# A nanobody against the acylphosphatase of Ignisphaera aggregans

The starting design is a nanobody that lays its CDR2 along a strand of the target, an acylphosphatase, while CDR1 and CDR3 meet a neighboring helix. All structures and binding outcomes here are computed, not measured.

Target sequence: MKTIKIVLQGVIRGTGFKAYIYLLAKSLRLKGYIMDIDEEKELICVEGDEGQINMFLDSLNKGPPFTLINSVTVSESHESCHTSEFEIYYREF

Starting design: QVQLQESGGGLVQPGGSLRLSCAASGTIISITSMGWYRQAPGKERELVASINSNGTKMYAESVEGRFTISRDNVKNTLYLQMNSLKPEDTAMYYCRDIDSDSWGQGTQVTVSS

In silico complex, binder last:
């Protein structure tokens, strides 16, 4: 079991990016969430098998074709995502 | 067949800089996802930085702000500019074509006083 956090910055909201990430995580049987941090930043937490997390990262590296992501930072987390499945958390600004 | 050759590793003092190069053949790096990975003794291989065909860059948090991934599409060469090097950056560094899962042989980076 491994947990990572991913911070993305760019033009992401309203592009279908959250749905893309949701489907990717579910297909890889990963737990976690995606949430808005602020107007231009999203946070992804994924937790599960290391091999599936590597596949998740590989897919993210290839990138969805409909988003303009300026930067992505990946870190290992000692804290669980604290979810039973993969969740989408929306935030209004 | 994709072939990747890393160069630019070496011994450097803390705070120093190095620039790694990865010459690619058998692939067109401007239309693929390329990455730098590293493996320190006793640790698992980890992603350091990547760049995809759209130019989107990804960094490990431990190197963000210090390392810069780039590519020269004319020379078909991937780069990693490493600044403000720390002893914990000591590792074998590998170039990878993520789309084909092809790896180079690696170049050693050693940061010690």
């Amino acid at each position: 079991m491994k947990t990572i956090k991913i911070v993305l910055q760019g033009v992401i909201r309203g592009t279908g990016f959250k749905a893309y990430i949701y489907l990717l995580a579910k297909s890889l049987r990963l737990k976690g969430y995606i949430m808005d941090i602020d107007e231009e930043k999203e946070l992804i937490c994924v937790e599960g098998d290391e091999g599936q997390i590597n596949m998740f990262l590989d897919s993210l590296n290839k990138g969805p074709p409909f988003t303009l992501i300026n930067s992505v930072t990946v870190s290992e987390s000692h804290e669980s995502c604290h979810t039973s499945e993969f969740e989408i958390y929306y935030r209004e600004f | 067949q994709v072939q990747l050759q890393e160069s630019g590793g070496g011994l450097v003092q803390p705070g120093g800089s190095l620039r790694l190069s990865c010459a690619a053949s058998g692939t067109i790096i401007s239309i693929t996802s390329m990455g730098w990975y590293r493996q320190a003794p006793g640790k698992e291989r980890e992603l350091v930085a990547s760049i995809n065909s759209n130019g989107t860059k990804m960094y490990a948090e431990s190197v963000e702000g210090r390392f810069t991934i780039s590519r020269d599409n004319v020379k078909n060469t991937l780069y990693l500019q490493m600044n403000s090097l720390k002893p914990e950056d000591t590792a074998m560094y590998y170039c990878r074509d993520i789309d084909s899962d092809s790896w180079g042989q690696g170049t050693q980076v050693t940061v010690s006083s």

Numbering runs sequentially along each chain, not by an antibody scheme. Binder K57, Y59 and E61 pair backbone to backbone with target V72 and V74. Binder M58 nestles among those valines and target L60 and N61, while binder T56 rests on target I69. Binder S33, S50 and N52 hydrogen-bond to target N61, and binder R96 forms a salt bridge with target D58.

Each round mutates the template, the best binder so far, and is judged against it.

## The loops around the target helix

Round 1 changes N to F at position 54, T to S at 56, Y to M at 59 and D to Y at 99. The variant's predicted binding underperforms the template's. No reliable pose emerges, so the cause is uncertain. T56 and Y59 both hold target backbone in the template, making these CDR2 mutations plausible suspects.

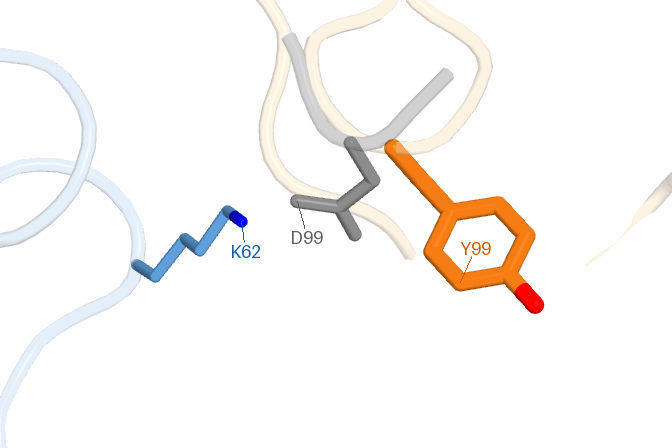
D to Y at position 99, overlaid on the template's pose near target K62, with the old side chain gray, the new one orange and the target blue. In every panel, a dashed line is a polar contact in that particular model; the text follows the consensus of the predictions, so the two can differ.

Round 2 changes N to R at position 54 and D to N at 99. Binding-wise, the variant is predicted to be improved. N54 has no lasting contact, whereas the longer arginine hydrogen-bonds to the backbone of target P64. In CDR3, N99 settles against target K62, which the aspartate only grazes. Either mutation could be responsible, and both enter the template.

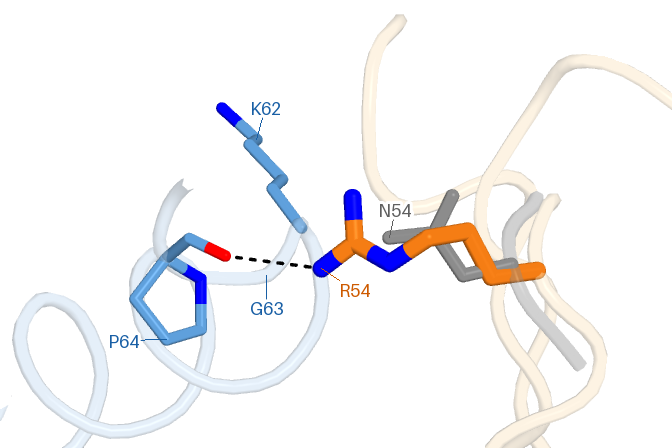
N to R at position 54, beside target K62, G63 and P64.

Round 3 changes I to E at position 31 in CDR1 and D to N at 101 in CDR3. The binder with this pair is expected to outbind the template. Neither position steadily touches the target before or after, so contacts do not explain the gain. Both mutations are kept.

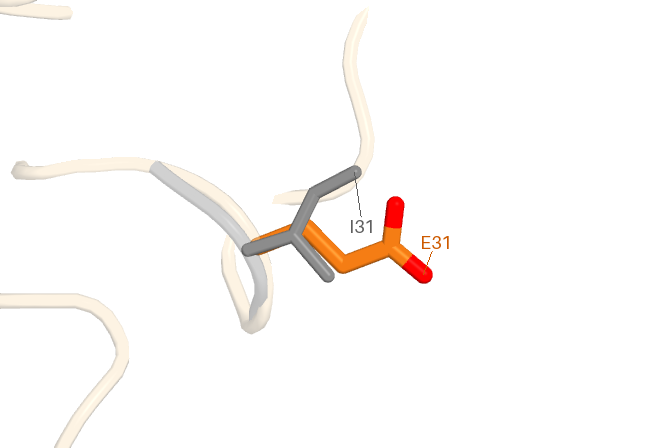
I to E at position 31, with no target residue near enough to draw.

Round 4 changes four CDR1 residues: I to T at position 28, T to N at 32, S to A at 33 and M to V at 34. The variant's modelled binding outperforms the template's. Only position 33 contacts the target, trading serine's hydrogen bond to the backbone of target N61 for alanine's fit against target N61 and K62. Binder I98 also takes over from N99 against that lysine. A small methyl group may suit this spot, but the four mutations share the credit and all carry forward.

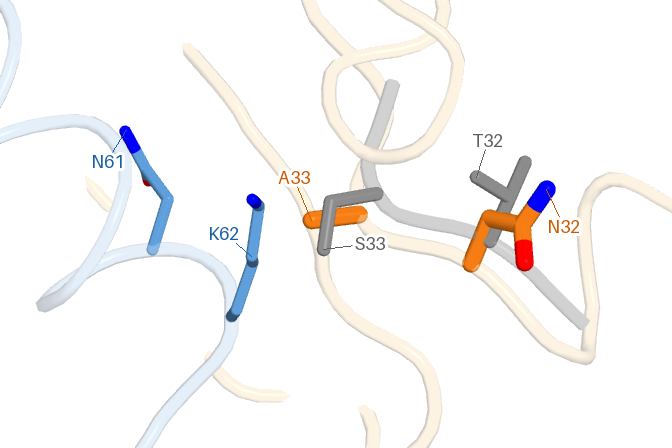
S to A at position 33 and T to N at 32, with target N61 and K62.

## The CDR2 strand and the CDR3 salt bridge

Round 5 changes T to Y at position 56 and K to M at 57. Predicted binding is impaired, and the template stays. M57 preserves the backbone bond to target V72. The tyrosine spreads across target L60, G63, I69 and V72 but forfeits threonine's hydrogen bond to the backbone of target I69, and binder E61 and E64 lose their contacts with target T73. Despite new hydrogen bonds elsewhere, broader coverage apparently does not repay these losses.

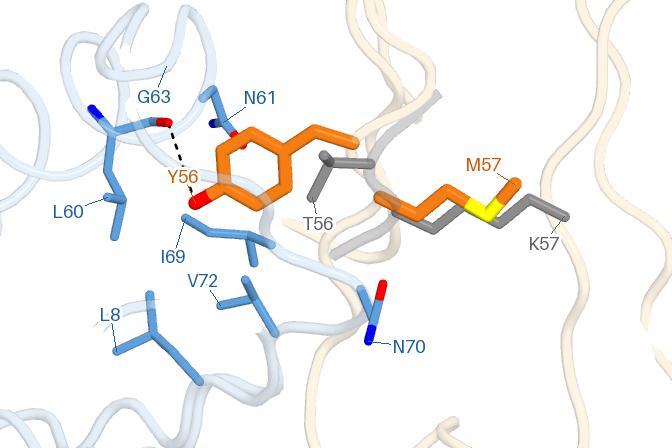
T to Y at position 56 and K to M at 57, near target L60, G63, I69 and V72.

Round 6 changes S to M at position 50, N to R at 52, T to S at 56 and R to L at 96. This binder is predicted to fall far short of the template. Its placement is uncertain, but larger residues replace both hydrogen-bond partners of target N61, and leucine cannot form a salt bridge with target D58. Crowding and lost charge pairing could both contribute.

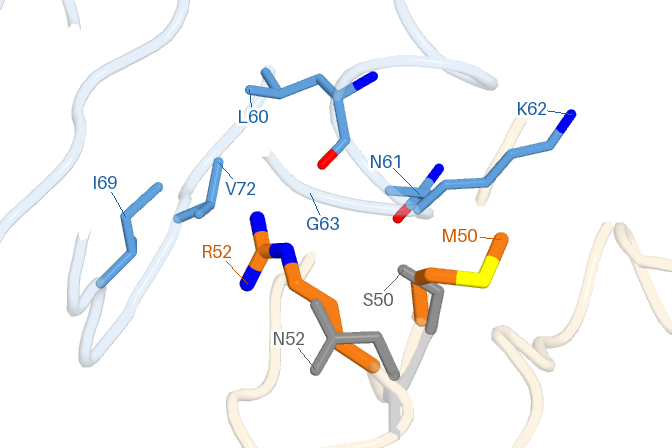
N to R at position 52 and S to M at 50, overlaid on the template's pose near target L60, N61 and K62.

Round 7 changes Y to L at position 59 and R to S at 96. The variant's computed binding trails the template's by a wide margin, with no dependable pose. Serine is too short and lacks the charge to pair with target D58. Leucine could in principle keep the backbone bonds to target V72 and V74, though the tyrosine ring may help support the binder's strand.

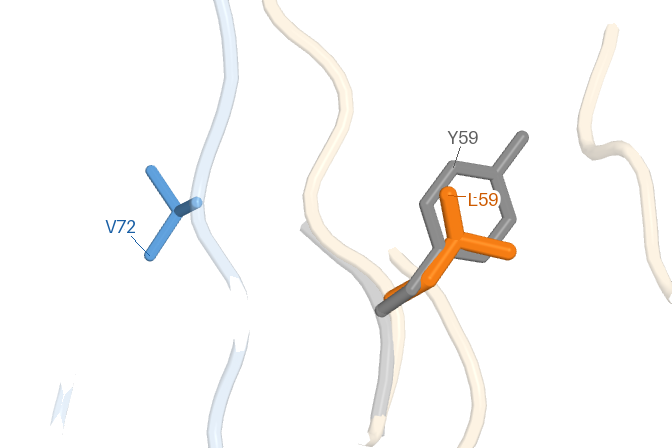
Y to L at position 59, overlaid on the template's pose beside target V72.

Round 8 changes T to I at position 56 and N to K at 99. Binding-wise, the variant is predicted to be severely impaired, and its position is unresolved. Isoleucine keeps threonine's branching but lacks its hydroxyl beside target I69. The lysine brings positive charge near target K62, which N99 only brushes here, so repulsion is another possible cause.

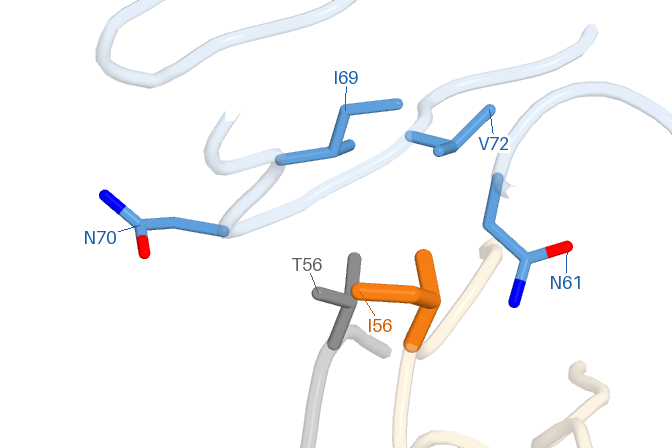
T to I at position 56, with target N61, I69 and V72.

Round 9 changes S to R at position 50 and R to K at 96. The binder with these mutations is expected to underperform the template badly. No trustworthy pose is found. Arginine may not fit where serine bonds to target N61, and lysine, though still positive, may lack the reach or geometry that R96 offers target D58.

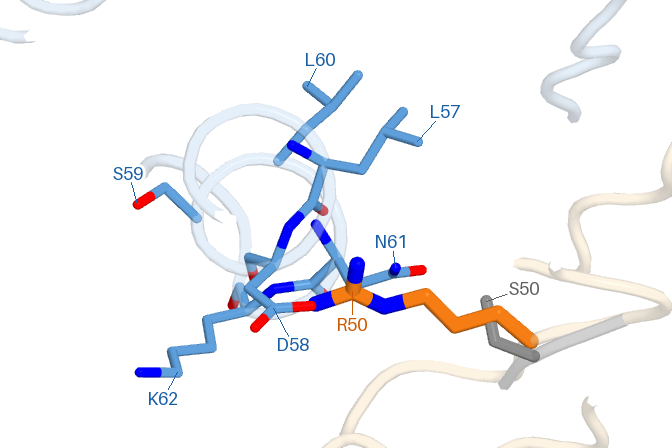
S to R at position 50, overlaid on the template's pose near target L57, D58 and N61.

## The rim of the interface

Round 10 changes V to M at position 34 and N to D at 101, restoring two starting residues. The variant's predicted binding falls far below the template's. Neither site has a lasting target contact in either form. An indirect effect on loop shape or charge is conceivable, but the contacts offer no explanation.

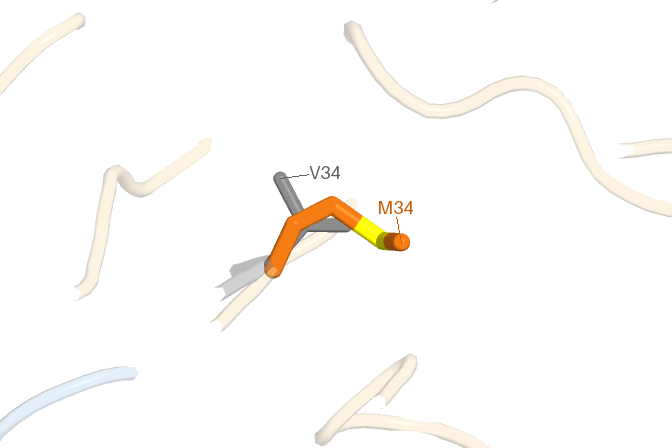
V to M at position 34, with no target residue within drawing range.

Round 11 changes only R to Y at position 54. Modelled binding is improved. In the template, arginine lies against target P65 and hydrogen-bonds to the backbone of target P64 and P65. Tyrosine gives up those bonds yet stays against the proline, and binder N99 regains target K62. Aromatic rings often stack well on proline, which may explain the gain. Y54 joins the template.

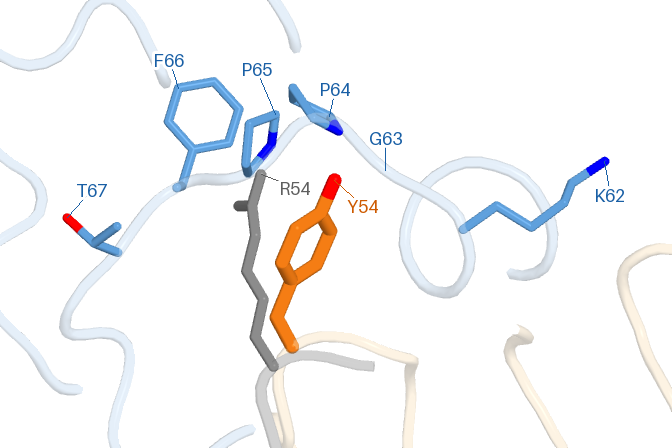
R to Y at position 54, beside target P64, P65 and F66.

## CDR2 side chains and their CDR3 neighbors

Round 12 changes T to G at position 56 and M to V at 58. This binder is predicted to underperform the template heavily, and it has no convincing pose. Glycine leaves no side chain to lean on target I69. The short valine probably cannot span target L60, N61, V72 and V74 as methionine does.

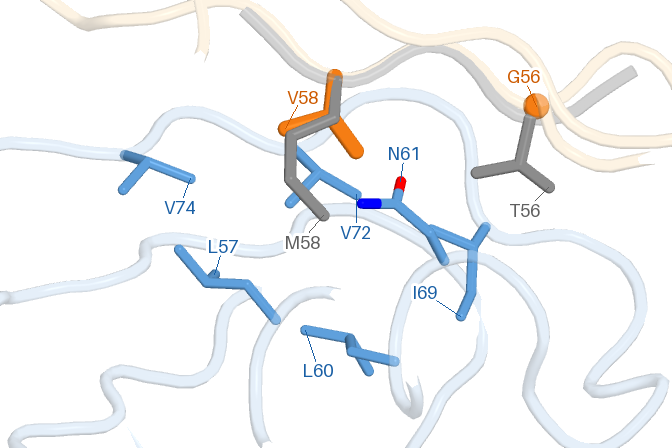
M to V at position 58 and T to G at 56, overlaid on the template's pose near target L60, I69, V72 and V74.

Round 13 changes Y to H at position 54 and N to S at 99. The variant's computed binding underperforms the template's. Histidine still meets target P65, but with a smaller, more polar ring, while serine scarcely reaches target K62, where asparagine rests. Either reduction in contact could account for the decline.

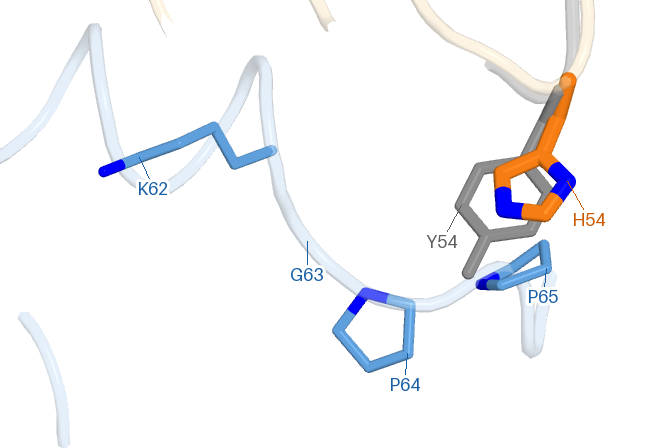
Y to H at position 54, near target P64 and P65.

Round 14 changes N to S at position 52, Y to D at 59, R to T at 96 and I to Y at 98. Binding-wise, the variant is predicted to be greatly impaired. Without a credible pose, no single cause stands out. The salt bridge to target D58 is no longer possible, a bulky ring replaces the isoleucine lying against target D58 and N61, and two hydrogen-bonding CDR2 residues are altered.

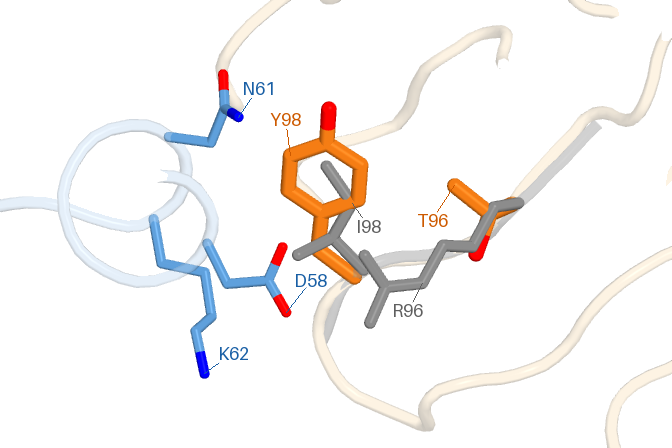
I to Y at position 98 and R to T at 96, overlaid on the template's pose near target D58, N61 and K62.

Round 15 changes K to S at position 57 and M to N at 58. The binder with this pair is expected to bind far less well than the template, and its orientation is uncertain. K57 meets target V72 through backbone atoms that serine also has. Suspicion therefore falls more on the asparagine, which is short and polar where methionine covers a largely hydrophobic patch.

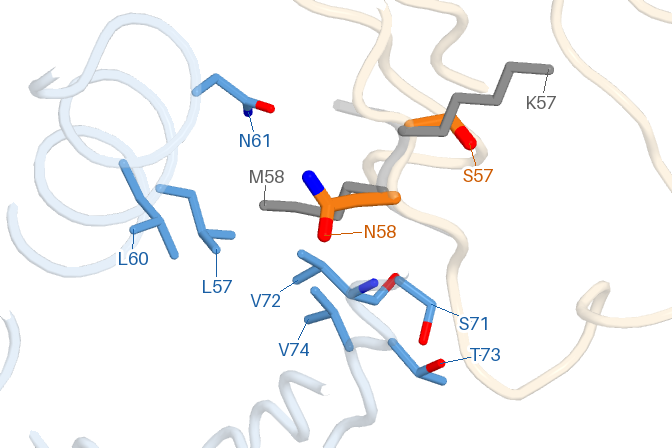
M to N at position 58 and K to S at 57, overlaid on the template's pose near target L60, V72 and V74.

Round 16 changes T to I at position 56, M to F at 58, I to A at 98 and N to D at 99. The variant's predicted binding lags far behind the template's, again without a reliable pose. Phenylalanine is hydrophobic but perhaps too rigid for methionine's niche. The other mutations disturb contacts with target I69, D58, N61 and K62, so the blame cannot be apportioned.

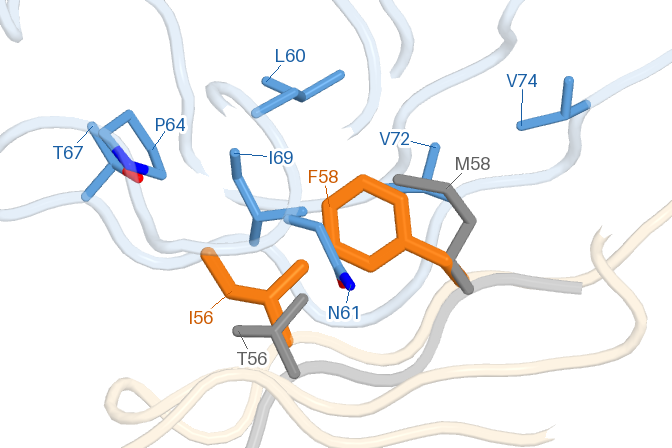
M to F at position 58 and T to I at 56, among target L60, I69, V72 and V74.

## What the target wants

The best design is the round 11 template, predicted to bind far better than the start and with a confidently modelled interface. It carries T28, E31, N32, A33, V34, Y54, N99 and N101.

Final design: QVQLQESGGGLVQPGGSLRLSCAASGTTISENAVGWYRQAPGKERELVASINSYGTKMYAESVEGRFTISRDNVKNTLYLQMNSLKPEDTAMYYCRDINSNSWGQGTQVTVSS

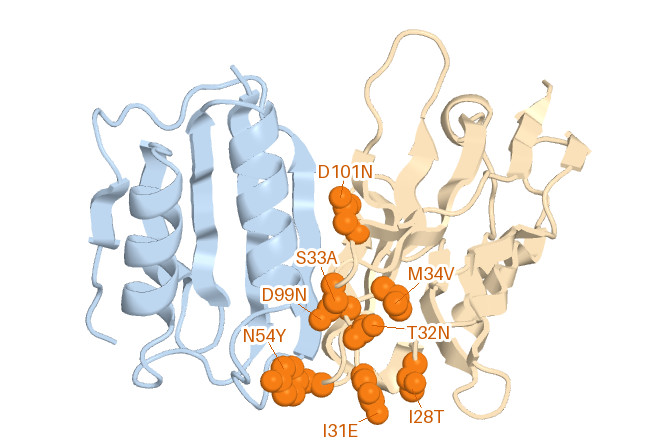
The final complex, with the target pale blue, the binder pale orange and side chains changed from the start as orange spheres.

The predictions favor keeping the original core. Binder positions 57, 59 and 61 pair with the target strand, a flexible hydrophobic M58 covers target L60, V72 and V74, and a compact T56 meets target I69. At the helix, they favor small polar S50 and N52 against target N61, aliphatic I98 beside it, and R96 opposite target D58.

At the edges, the predictions favor tyrosine at binder position 54 against target P65, the only gain isolated by a single mutation. They also lean toward a small A33 and a neutral N99 beside target K62, and toward retaining V34 and N101 despite their lack of contacts.

The changes to avoid are bulk at binder positions 50 and 52, shorter, polar or rigid residues at 58, and replacement of T56, Y59 or R96. Each is tested only alongside other mutations, so these cautions rest on recurring predicted losses rather than on isolated effects.